Engineer: The target is Probable chorismate pyruvate-lyase from unclassified Achromobacter, and the binder is a small helical protein.
Target sequence: MQWNPYGPEAIQAVLSPGQWQGLGLPGSLTDRLRRLGEFRLCVREERTDAASDDEARAMGLAPGAPCWLREVEMSVDGLKCVAARSLTPLAASWDAWRGMRGLSERPLGSMLYDDPDVWRSPFEVTRLTAGSALFLMADAVARDAGATSPGLWARRSLFWRRDQPLLVAECFLPGFWVLSARASRSDGAGDGPGY
Starting binder, the first baseline: SDNEVIVTFTRKQIEILGELLNEDEDFTDILMVLALAIVQAGGNKDEDAENEATFTIEEAEALAKKVDEFKDEDPDLKKIFKIIKKALKEKQ

The predicted pose of the binder on its target:
Amino acid sequence: MQWNPYGPEAIQAVLSPGQWQGLGLPGSLTDRLRRLGEFRLCVREERTDAASDDEARAMGLAPGAPCWLREVEMSVDGLKCVAARSLTPLAASWDAWRGMRGLSERPLGSMLYDDPDVWRSPFEVTRLTAGSALFLMADAVARDAGATSPGLWARRSLFWRRDQPLLVAECFLPGFWVLSARASRSDGAGDGPGY
Amino acid sequence: SDNEVIVTFTRKQIEILGELLNEDEDFTDILMVLALAIVQAGGNKDEDAENEATFTIEEAEALAKKVDEFKDEDPDLKKIFKIIKKALKEKQ
């Protein structure tokens, strides 16, 4: 599994505006989902666990480094849209990223995009491979919703506060593509919904 | 891998496929593979630039079937169809 730089020109050359807005626009995915309908976040797990080799490498950690892990699913109008997996070093979860422990069912984005002390790497994109940690979680979410998820597309970014990393990876589920396509058909990307 | 096939398209051919498929929700995964092929080739805008798209065999077969529906009306799609079928044949 290889993570690739996000390429907005390449995506726009092939995908319609409705299809690429979820992948293409940096920023809070939660804010975008709320514009598509009735948003809900459910915490699937929070625990201490070892980072996978890929996740540890992304954060500059030793293999198997203990991390605080948060896994959530997001839905809009009852459709599962996103499975997200976030990790920070365990010590960081008690320090720069302590707020992550207190989120309950609030989205992580509220800590990331409005805090001037947080900076981030550009998004990367991939097609998840079977057996990766995010794939296994995203596949379970999709199956619970009665969907098969052939080919799971994900983005990730690395966030830094006081030189402490937080890795956020987001997998786009079938519900995301359904709702994005509906939004494109309802008057193009620039127009609000006609009610 | 044994379930994957690599198909090489020009940048122009990918854009033709994007226009054919971008309103078909069943082909979103195929469109993402094509977009990723452009990214992995460095985003070269030359219409003749080569891009390697890695599909599952099922995806390549579905793409070929869809292109087949329109190939007799469009010489560019006829050429694209031949490229996909050649790649599938070389796989097995």
């Amino acid at each position: 599994m290889q993570w690739n730089p996000y390429g907005p020109e390449a995506i726009q050359a092939v995908l319609s505006p409705g299809q690429w807005q979820g992948l293409g626009l940096p920023g809070s995915l939660t804010d975008r989902l709320r514009r598509l309908g009735e948003f809900r976040l459910c915490v699937r797990e929070e625990r201490t666990d070892a980072a996978s080799d890929d996740e540890a490498r992304a954060m500059g950690l030793a293999p198997g480094a203990p991390c605080w892990l948060r896994e959530v699913e997001m839905s809009v109008d009852g459709l599962k849209c996103v499975a997200a997996r976030s990790l920070t070093p365990l010590a960081a979860s008690w320090d720069a990223w302590r707020g992550m422990r207190g989120l309950s069912e609030r989205p992580l984005g509220s800590m990331l995009y409005d805090d001037p002390d947080v900076w981030r790497s550009p998004f990367e994109v991939t097609r998840l491979t079977a057996g990766s940690a995010l794939f296994l979680m995203a596949d379970a979410v999709a199956r619970d919703a009665g969907a098969t998820s052939p080919g799971l597309w994900a983005r990730r970014s690395l966030f830094w506060r006081r030189d402490q990393p937080l890795l956020v990876a987001e997998c786009f589920l079938p519900g995301f593509w359904v709702l994005s396509a509906r939004a494109s058909r309802s008057d193009g990307a620039g127009d609000g919904p006609g009610y | 891998s044994d379930n994957e096939v690599i198909v090489t398209f020009t940048r122009k051919q990918i854009e033709i496929l994007g226009e054919l498929l971008n309103e078909d929700e069943d082909f979103t995964d195929i469109l993402m593979v094509l977009a990723l092929a452009i990214v992995q080739a460095g985003g070269n805008k030359d219409e003749d630039a080569e891009n390697e798209a890695t599909f599952t065999i099922e995806e390549a077969e579905a793409l070929a079937k869809k292109v087949d529906e329109f190939k007799d009306e469009d010489p560019d799609l006829k050429k694209i169809f031949k490229i996909i079928k050649k790649a599938l044949k070389e796989k097995q």

Analyst: Everything said here about structure and binding comes from computer prediction; none of it has been measured in a laboratory.

Engineer: The first design is Ile38Tyr, on the binder's helix 2. How does it do?

Analyst: It is less likely to bind than the baseline, by the model. Ile38 rests against the target's Ala10. Tyr38 reaches Ala10, Ala13 and Val14, yet the binder's neighbouring Ala35 trades the target's Ile11 for Leu15. Perhaps the larger, partly polar ring costs more than its extra contacts return. Ile38 stays.

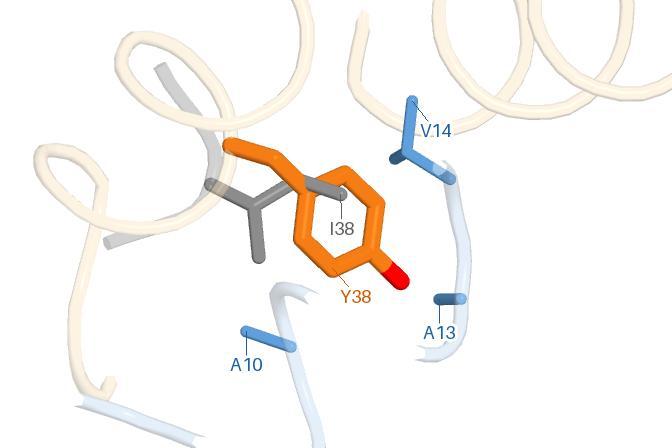
Close-up of Ile38Tyr near the target's Ala10, Ala13 and Val14, with the old side chain gray, the new one orange and the target's residues blue. In every panel, a dashed line is a polar contact in that particular model; some don't hold up in repeat predictions, and the text doesn't count them.

Engineer: What about Met32Gln, also on helix 2?

Analyst: This one is far less likely to bind, by the model. In the baseline, Met32 sits among the target's Leu15, Leu23 and Trp153, a greasy setting. With Gln32 the model settles on no reliable binding arrangement, so there are no new contacts to read. A likely reason is that a polar side chain suits that setting badly. The baseline keeps Met32.

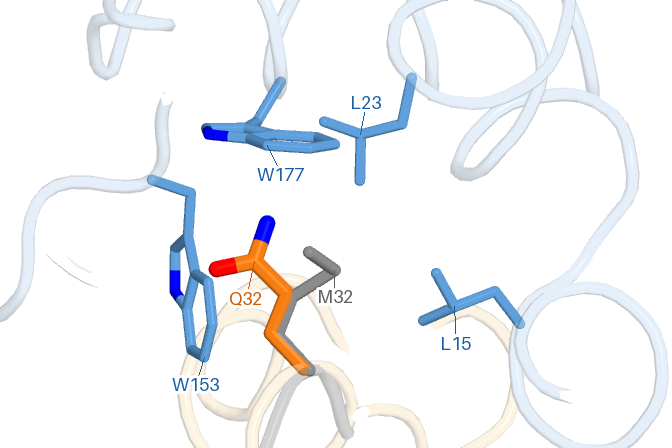
Close-up of Met32Gln, laid onto the earlier design's pose, with the target's Leu15, Leu23, Trp153 and Trp177.

Engineer: Now a design with four swaps: Ile14Leu on helix 1, plus Asp29Ser + Met32Val + Leu36Ile on helix 2.

Analyst: Again the model rates it far less likely to bind, and gives no trustworthy pose. Before the swaps, Asp29 hydrogen-bonds to the target's Trp153, Met32 fills the spot just described, Leu36 lies against Asn4 and Trp153, and Ile14 only grazes Val14. Serine lacks aspartate's charge and valine is smaller than methionine, either of which may hurt, but the four can't be separated. None is kept.

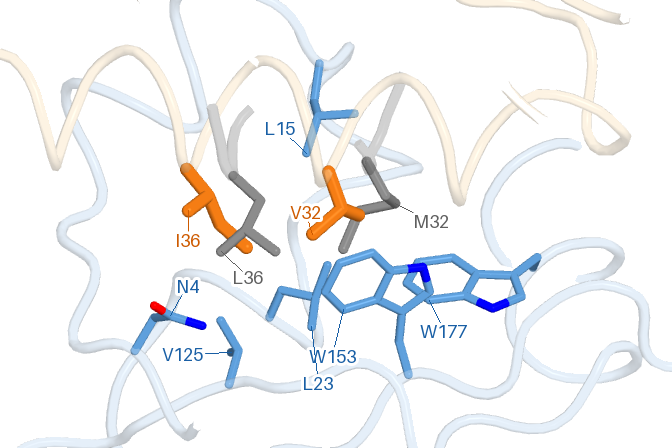
Close-up of Met32Val and Leu36Ile with the target's Asn4, Leu15, Leu23, Val125, Trp153 and Trp177.

Engineer: Next, Leu31Ile + Gln40His, both on helix 2.

Analyst: The pair is less likely to bind than the baseline, by the model. Leu31 lies against the target's Val14 and Leu15, while Gln40 makes only slight contact with Asn4. The new pose is too uncertain to show what replaces those contacts, so the cause stays open, as does each swap's share. Both are dropped.

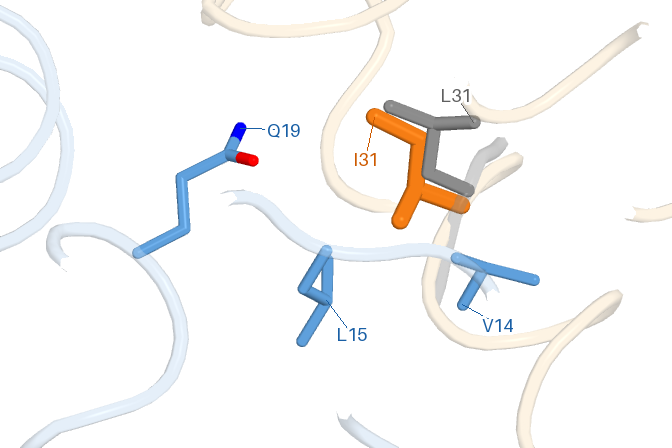
Close-up of Leu31Ile with the target's Val14, Leu15 and Gln19.

Engineer: Thr28Ile, near the start of helix 2?

Analyst: More likely to bind, by the model, so Ile28 joins the baseline. Thr28 touches only the target's Trp177; Ile28 touches Trp177, Leu15 and Gln19. The binder's Asn22 also gains contact with Ser16, and Met32 with Ile11. The plausible reason is that isoleucine offers more greasy surface than threonine to a largely nonpolar patch.

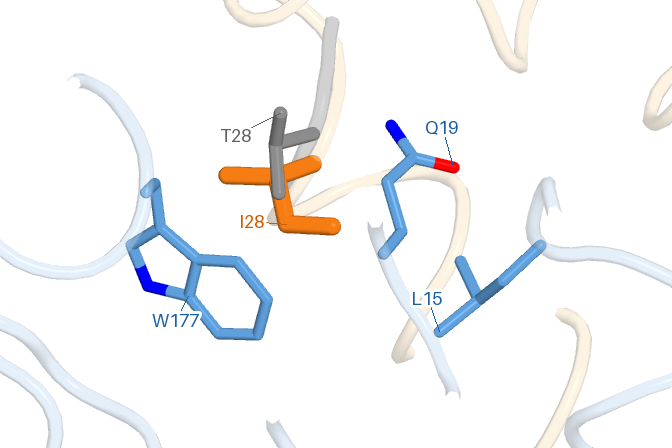
Close-up of Thr28Ile with the target's Leu15, Gln19 and Trp177.

Engineer: With Ile28 in place, how does Gln40Leu fare?

Analyst: The model sees it as about as likely to bind as the baseline. Gln40 hydrogen-bonds to the target's Asn4; Leu40 merely brushes it, and the binder's Ala35 loses contact with Val14. That hydrogen bond seems to be worth little in the prediction. With no gain, Gln40 stays.

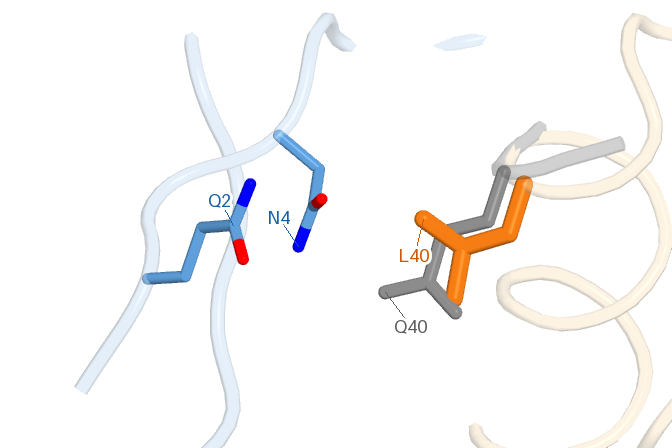
Close-up of Gln40Leu with the target's Gln2 and Asn4.

Engineer: And Thr54Val, on the binder's strand 2?

Analyst: No real change in predicted binding. Thr54 has only a faint contact with the target's Arg127, and Val54 has none that lasts. A residue so far out on the margin probably has little to lose. The baseline is unchanged.

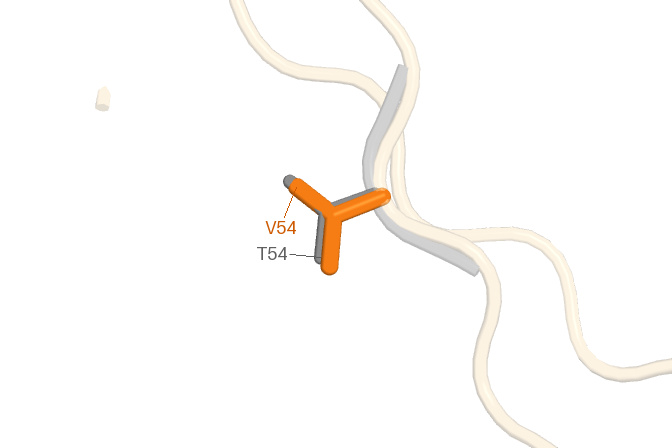
Close-up of Thr54Val, where no target residue is close enough to be drawn.

Engineer: Asp29Glu keeps the negative charge on helix 2. What does the model say?

Analyst: It says the design is less likely to bind. Asp29 hydrogen-bonds to the target's Trp153; Glu29 still lies against Trp153 but without that bond. Ala35's contact with Val14 and Gln40's bond to Asn4 go too. Charge alone seems not to be enough: the longer side chain may fit this spot less well. Asp29 stays.

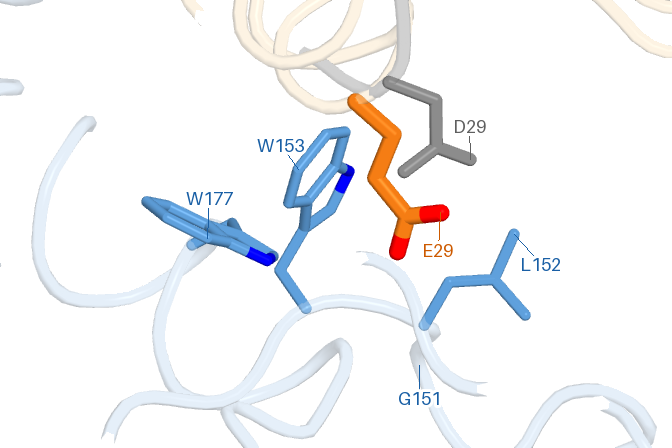
Close-up of Asp29Glu with the target's Gly151, Leu152, Trp153 and Trp177.

Engineer: Back to position 40, this time with Gln40Thr.

Analyst: About as likely to bind as the baseline, by the model. Thr40 is shorter and holds no steady contact with the target, so the bond to Asn4 is gone. Ala35 loses Val14, while Ile28 picks up Pro150. As with leucine here, losing the bond changes little in the prediction. Gln40 is retained.

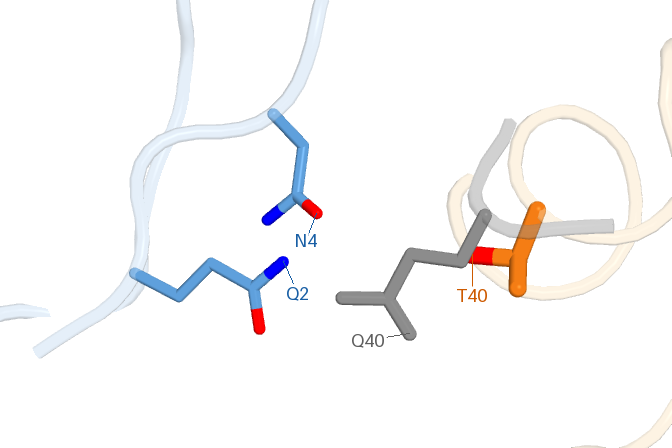
Close-up of Gln40Thr with the target's Gln2 and Asn4.

Engineer: Glu19Lys, on helix 1?

Analyst: The model finds this design more likely to bind, and Lys19 enters the baseline. Neither Glu19 nor Lys19 holds a steady contact with the target, so the contacts don't explain the gain. The swap does reverse a charge, but whether that is the reason is unclear.

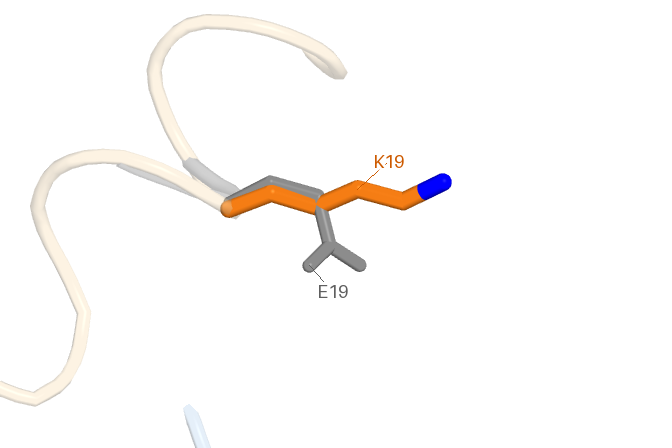
Close-up of Glu19Lys, where no target residue is close enough to be drawn.

Engineer: Four swaps together now: Asn22Phe + Glu25Met in the loop before helix 2, and Leu31Trp + Leu36Ile on the helix.

Analyst: Far less likely to bind, by the model, even though several contacts grow. Phe22 reaches the target's Gly192 and Pro193, Met25 lies against Trp177 and Ala181, and Ile36 adds Val125. On the other side, Asn22's backbone hydrogen bond to Gln19 disappears, Trp31 gives up Val14 for Gln19, and the binder's Arg11 loses its salt bridge with Glu9. Added bulk may disturb the fit, but no single swap can be blamed. All four are dropped.

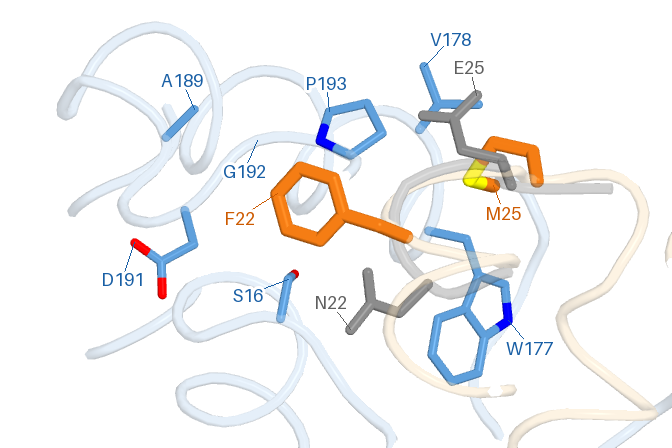
Close-up of Asn22Phe and Glu25Met with the target's Ser16, Trp177, Val178, Ala189, Asp191, Gly192 and Pro193.

Engineer: Leu31Lys + Val39Ile, both on helix 2?

Analyst: This pair is more likely to bind, by the model, and both swaps are carried forward. Lys31 keeps Leu31's contacts with the target's Val14 and Leu15, and adds hydrogen bonds to Val14's backbone and to Gln19. Ile39 lies more firmly against Gly7 and Ala10 than Val39 does. Asn22 loses its contacts with Leu15, Ser16 and Gln19. Lysine's mix of a greasy chain and a charged end may suit this spot, though the two swaps share the credit.

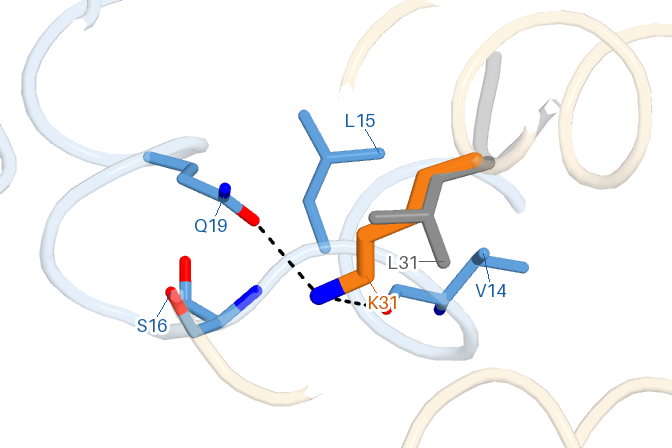
Close-up of Leu31Lys with the target's Val14, Leu15, Ser16 and Gln19.

Engineer: From there, Gly18Ser on helix 1 plus Lys31Arg + Ala35Met + Ile39Thr on helix 2.

Analyst: The model rates the set less likely to bind. Ser18 gains a hydrogen bond to the backbone of the target's Ala13, and Met35 adds Ala10 and Val125 to Ala35's Ile11 and Val14. Arg31 keeps both hydrogen bonds but not the contact with Val14's side. Thr39 swaps Gly7 and Ala10 for Tyr6, and Ile28 loses Leu15. One possible reason is the smaller, more polar threonine, but the swaps came together. The baseline stands.

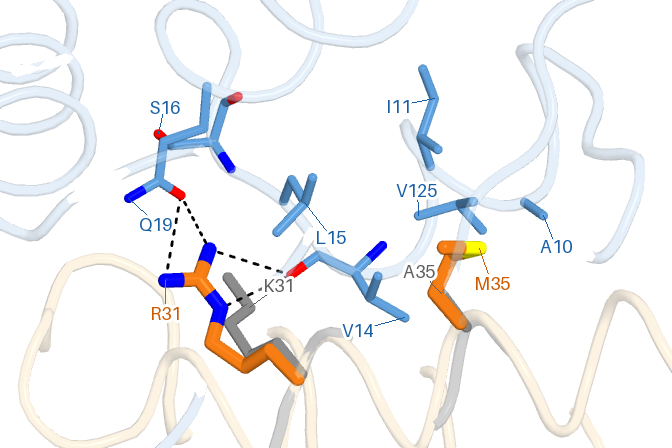
Close-up of Lys31Arg and Ala35Met with the target's Ala10, Ile11, Val14, Leu15, Ser16, Gln19 and Val125.

Engineer: Met32Phe on helix 2, with Thr56Ile on strand 2?

Analyst: Far less likely to bind, by the model. Phe32 keeps Met32's contacts with the target's Leu15, Leu23 and Trp153 and adds Trp177; Ile56 exchanges a faint touch on Arg127 for contact with Pro150. But Ile28 loses Leu15, Asp29 loses its bond to Gly151's backbone, and Ala35 loses Val14. The rigid ring may push neighbours out of place, though Ile56 could share the blame. Neither is kept.

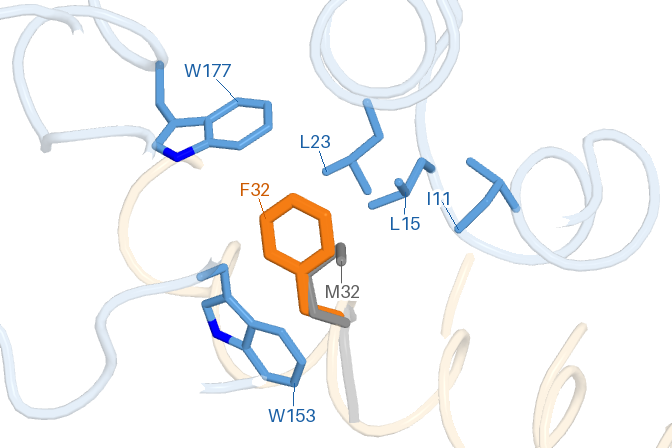
Close-up of Met32Phe with the target's Ile11, Leu15, Leu23, Trp153 and Trp177.

Engineer: Asn22Gly + Glu23Asp + Asp26Ser in the loop, with Phe70Leu on helix 3?

Analyst: More likely to bind, by the model, so all four join the baseline. The contacts don't account for it. Gly22 grazes the target's Ser16 and Gln19 just as Asn22 does, and Asp23 trades Glu23's firmer hold on Ser16 for light touches on several residues, Arg185 among them. Positions 26 and 70 hold no steady contact before or after. Which swap matters is unknown.

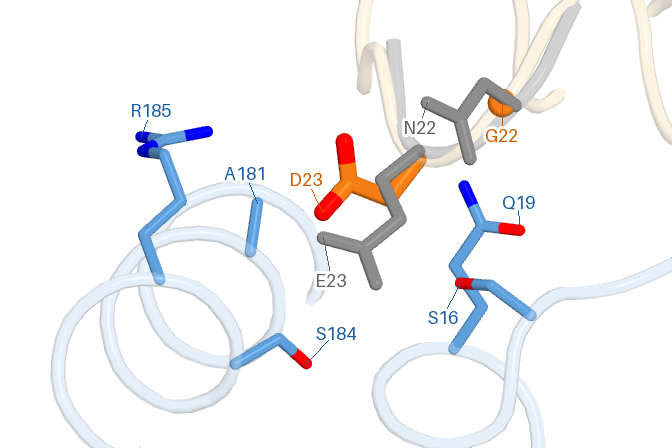
Close-up of Asn22Gly and Glu23Asp with the target's Ser16, Gln19, Ala181, Ser184 and Arg185.

Engineer: Now Arg11Lys on helix 1, with Lys31Arg + Ala35Val + Gln40Ile on helix 2.

Analyst: Less likely to bind than the baseline, by the model. Lys11 loses Arg11's salt bridge with the target's Glu9, Ile40 loses the bond to Asn4, and Ile28 loses Leu15. Arg31 keeps all of Lys31's contacts, Val35 adds Leu15, and Asp23 gains a salt bridge with Arg185. The lost salt bridge is a plausible cause, but not an isolated one. All four are dropped.

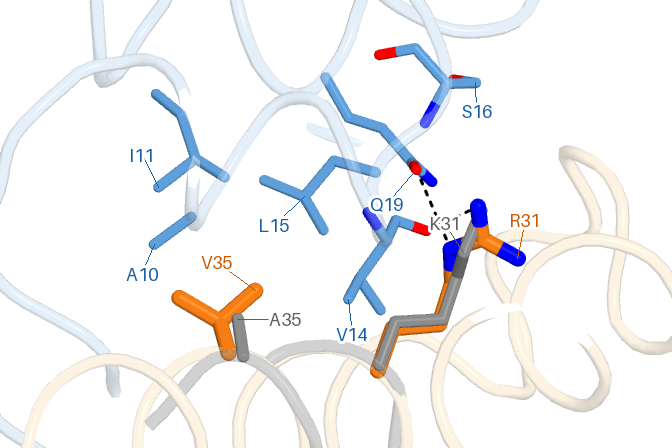
Close-up of Lys31Arg and Ala35Val with the target's Ala10, Ile11, Val14, Leu15, Ser16 and Gln19.

Engineer: And Leu34Lys, on helix 2?

Analyst: Far less likely to bind, by the model, which finds no dependable pose for it. Leu34 only skims the target's Val14, so the lost contact hardly explains so large a drop. Leucine may matter more inside the binder than at the interface, where a charge would be unwelcome. Leu34 stays.

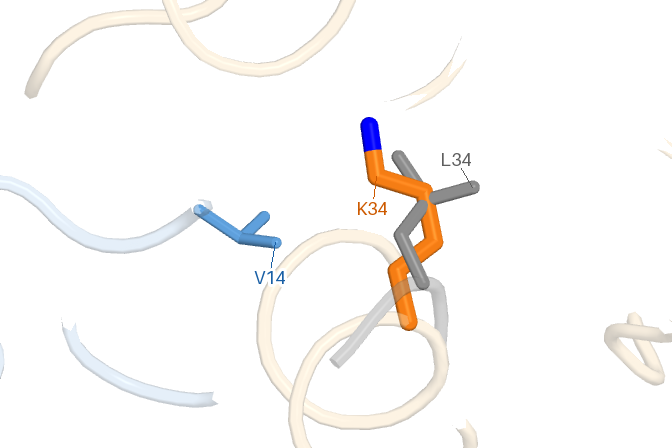
Close-up of Leu34Lys, laid onto the earlier design's pose, with the target's Val14.

Engineer: Which design is best overall, then?

Analyst: The baseline that holds Lys19, Gly22, Asp23, Ser26, Ile28, Lys31, Ile39 and Leu70. It is far more likely to bind than the starting design, by the model.
Best design: SDNEVIVTFTRKQIEILGKLLGDDESFIDIKMVLALAIIQAGGNKDEDAENEATFTIEEAEALAKKVDELKDEDPDLKKIFKIIKKALKEKQ

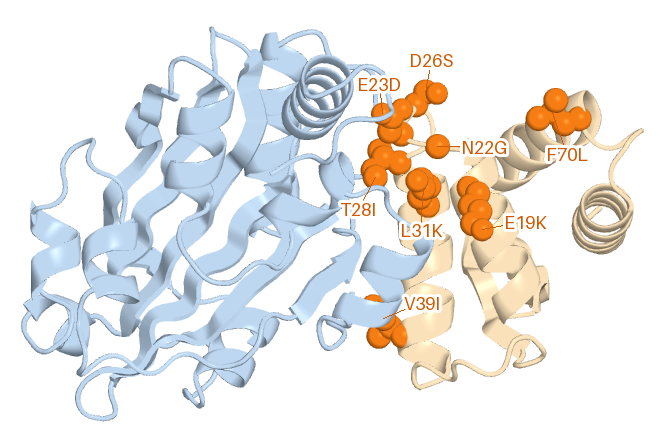
The whole final complex, with the target pale blue, the binder pale orange and the side chains that differ from the start shown as orange spheres.

Engineer: What does this target want from a binder?

Analyst: The predictions favor a mostly greasy helix 2 with a few well-placed polar groups. Position 28 wants a greasy side chain such as isoleucine, against Leu15 and Trp177. Position 32 wants methionine: glutamine alone fails badly, and valine and phenylalanine appear only in failing sets. Keep isoleucine at 38 and leucine at 34, avoiding tyrosine and lysine there respectively.

Engineer: And the polar positions?

Analyst: Position 29 favors aspartate, which bonds to Trp153 and to Gly151's backbone; glutamate does worse. Lysine at 31 looks good, but it arrives with Ile39, and arginine there appears only in losing sets. Arg11 pairs with Glu9, and Glu59 with Arg127; keeping both is sensible, though neither is tested alone. Position 40 tolerates leucine or threonine.

Engineer: What should be avoided?

Analyst: Trusting contact gains by themselves. Extra bulk often brings new contacts and a worse prediction, while Glu19Lys helps without touching the target.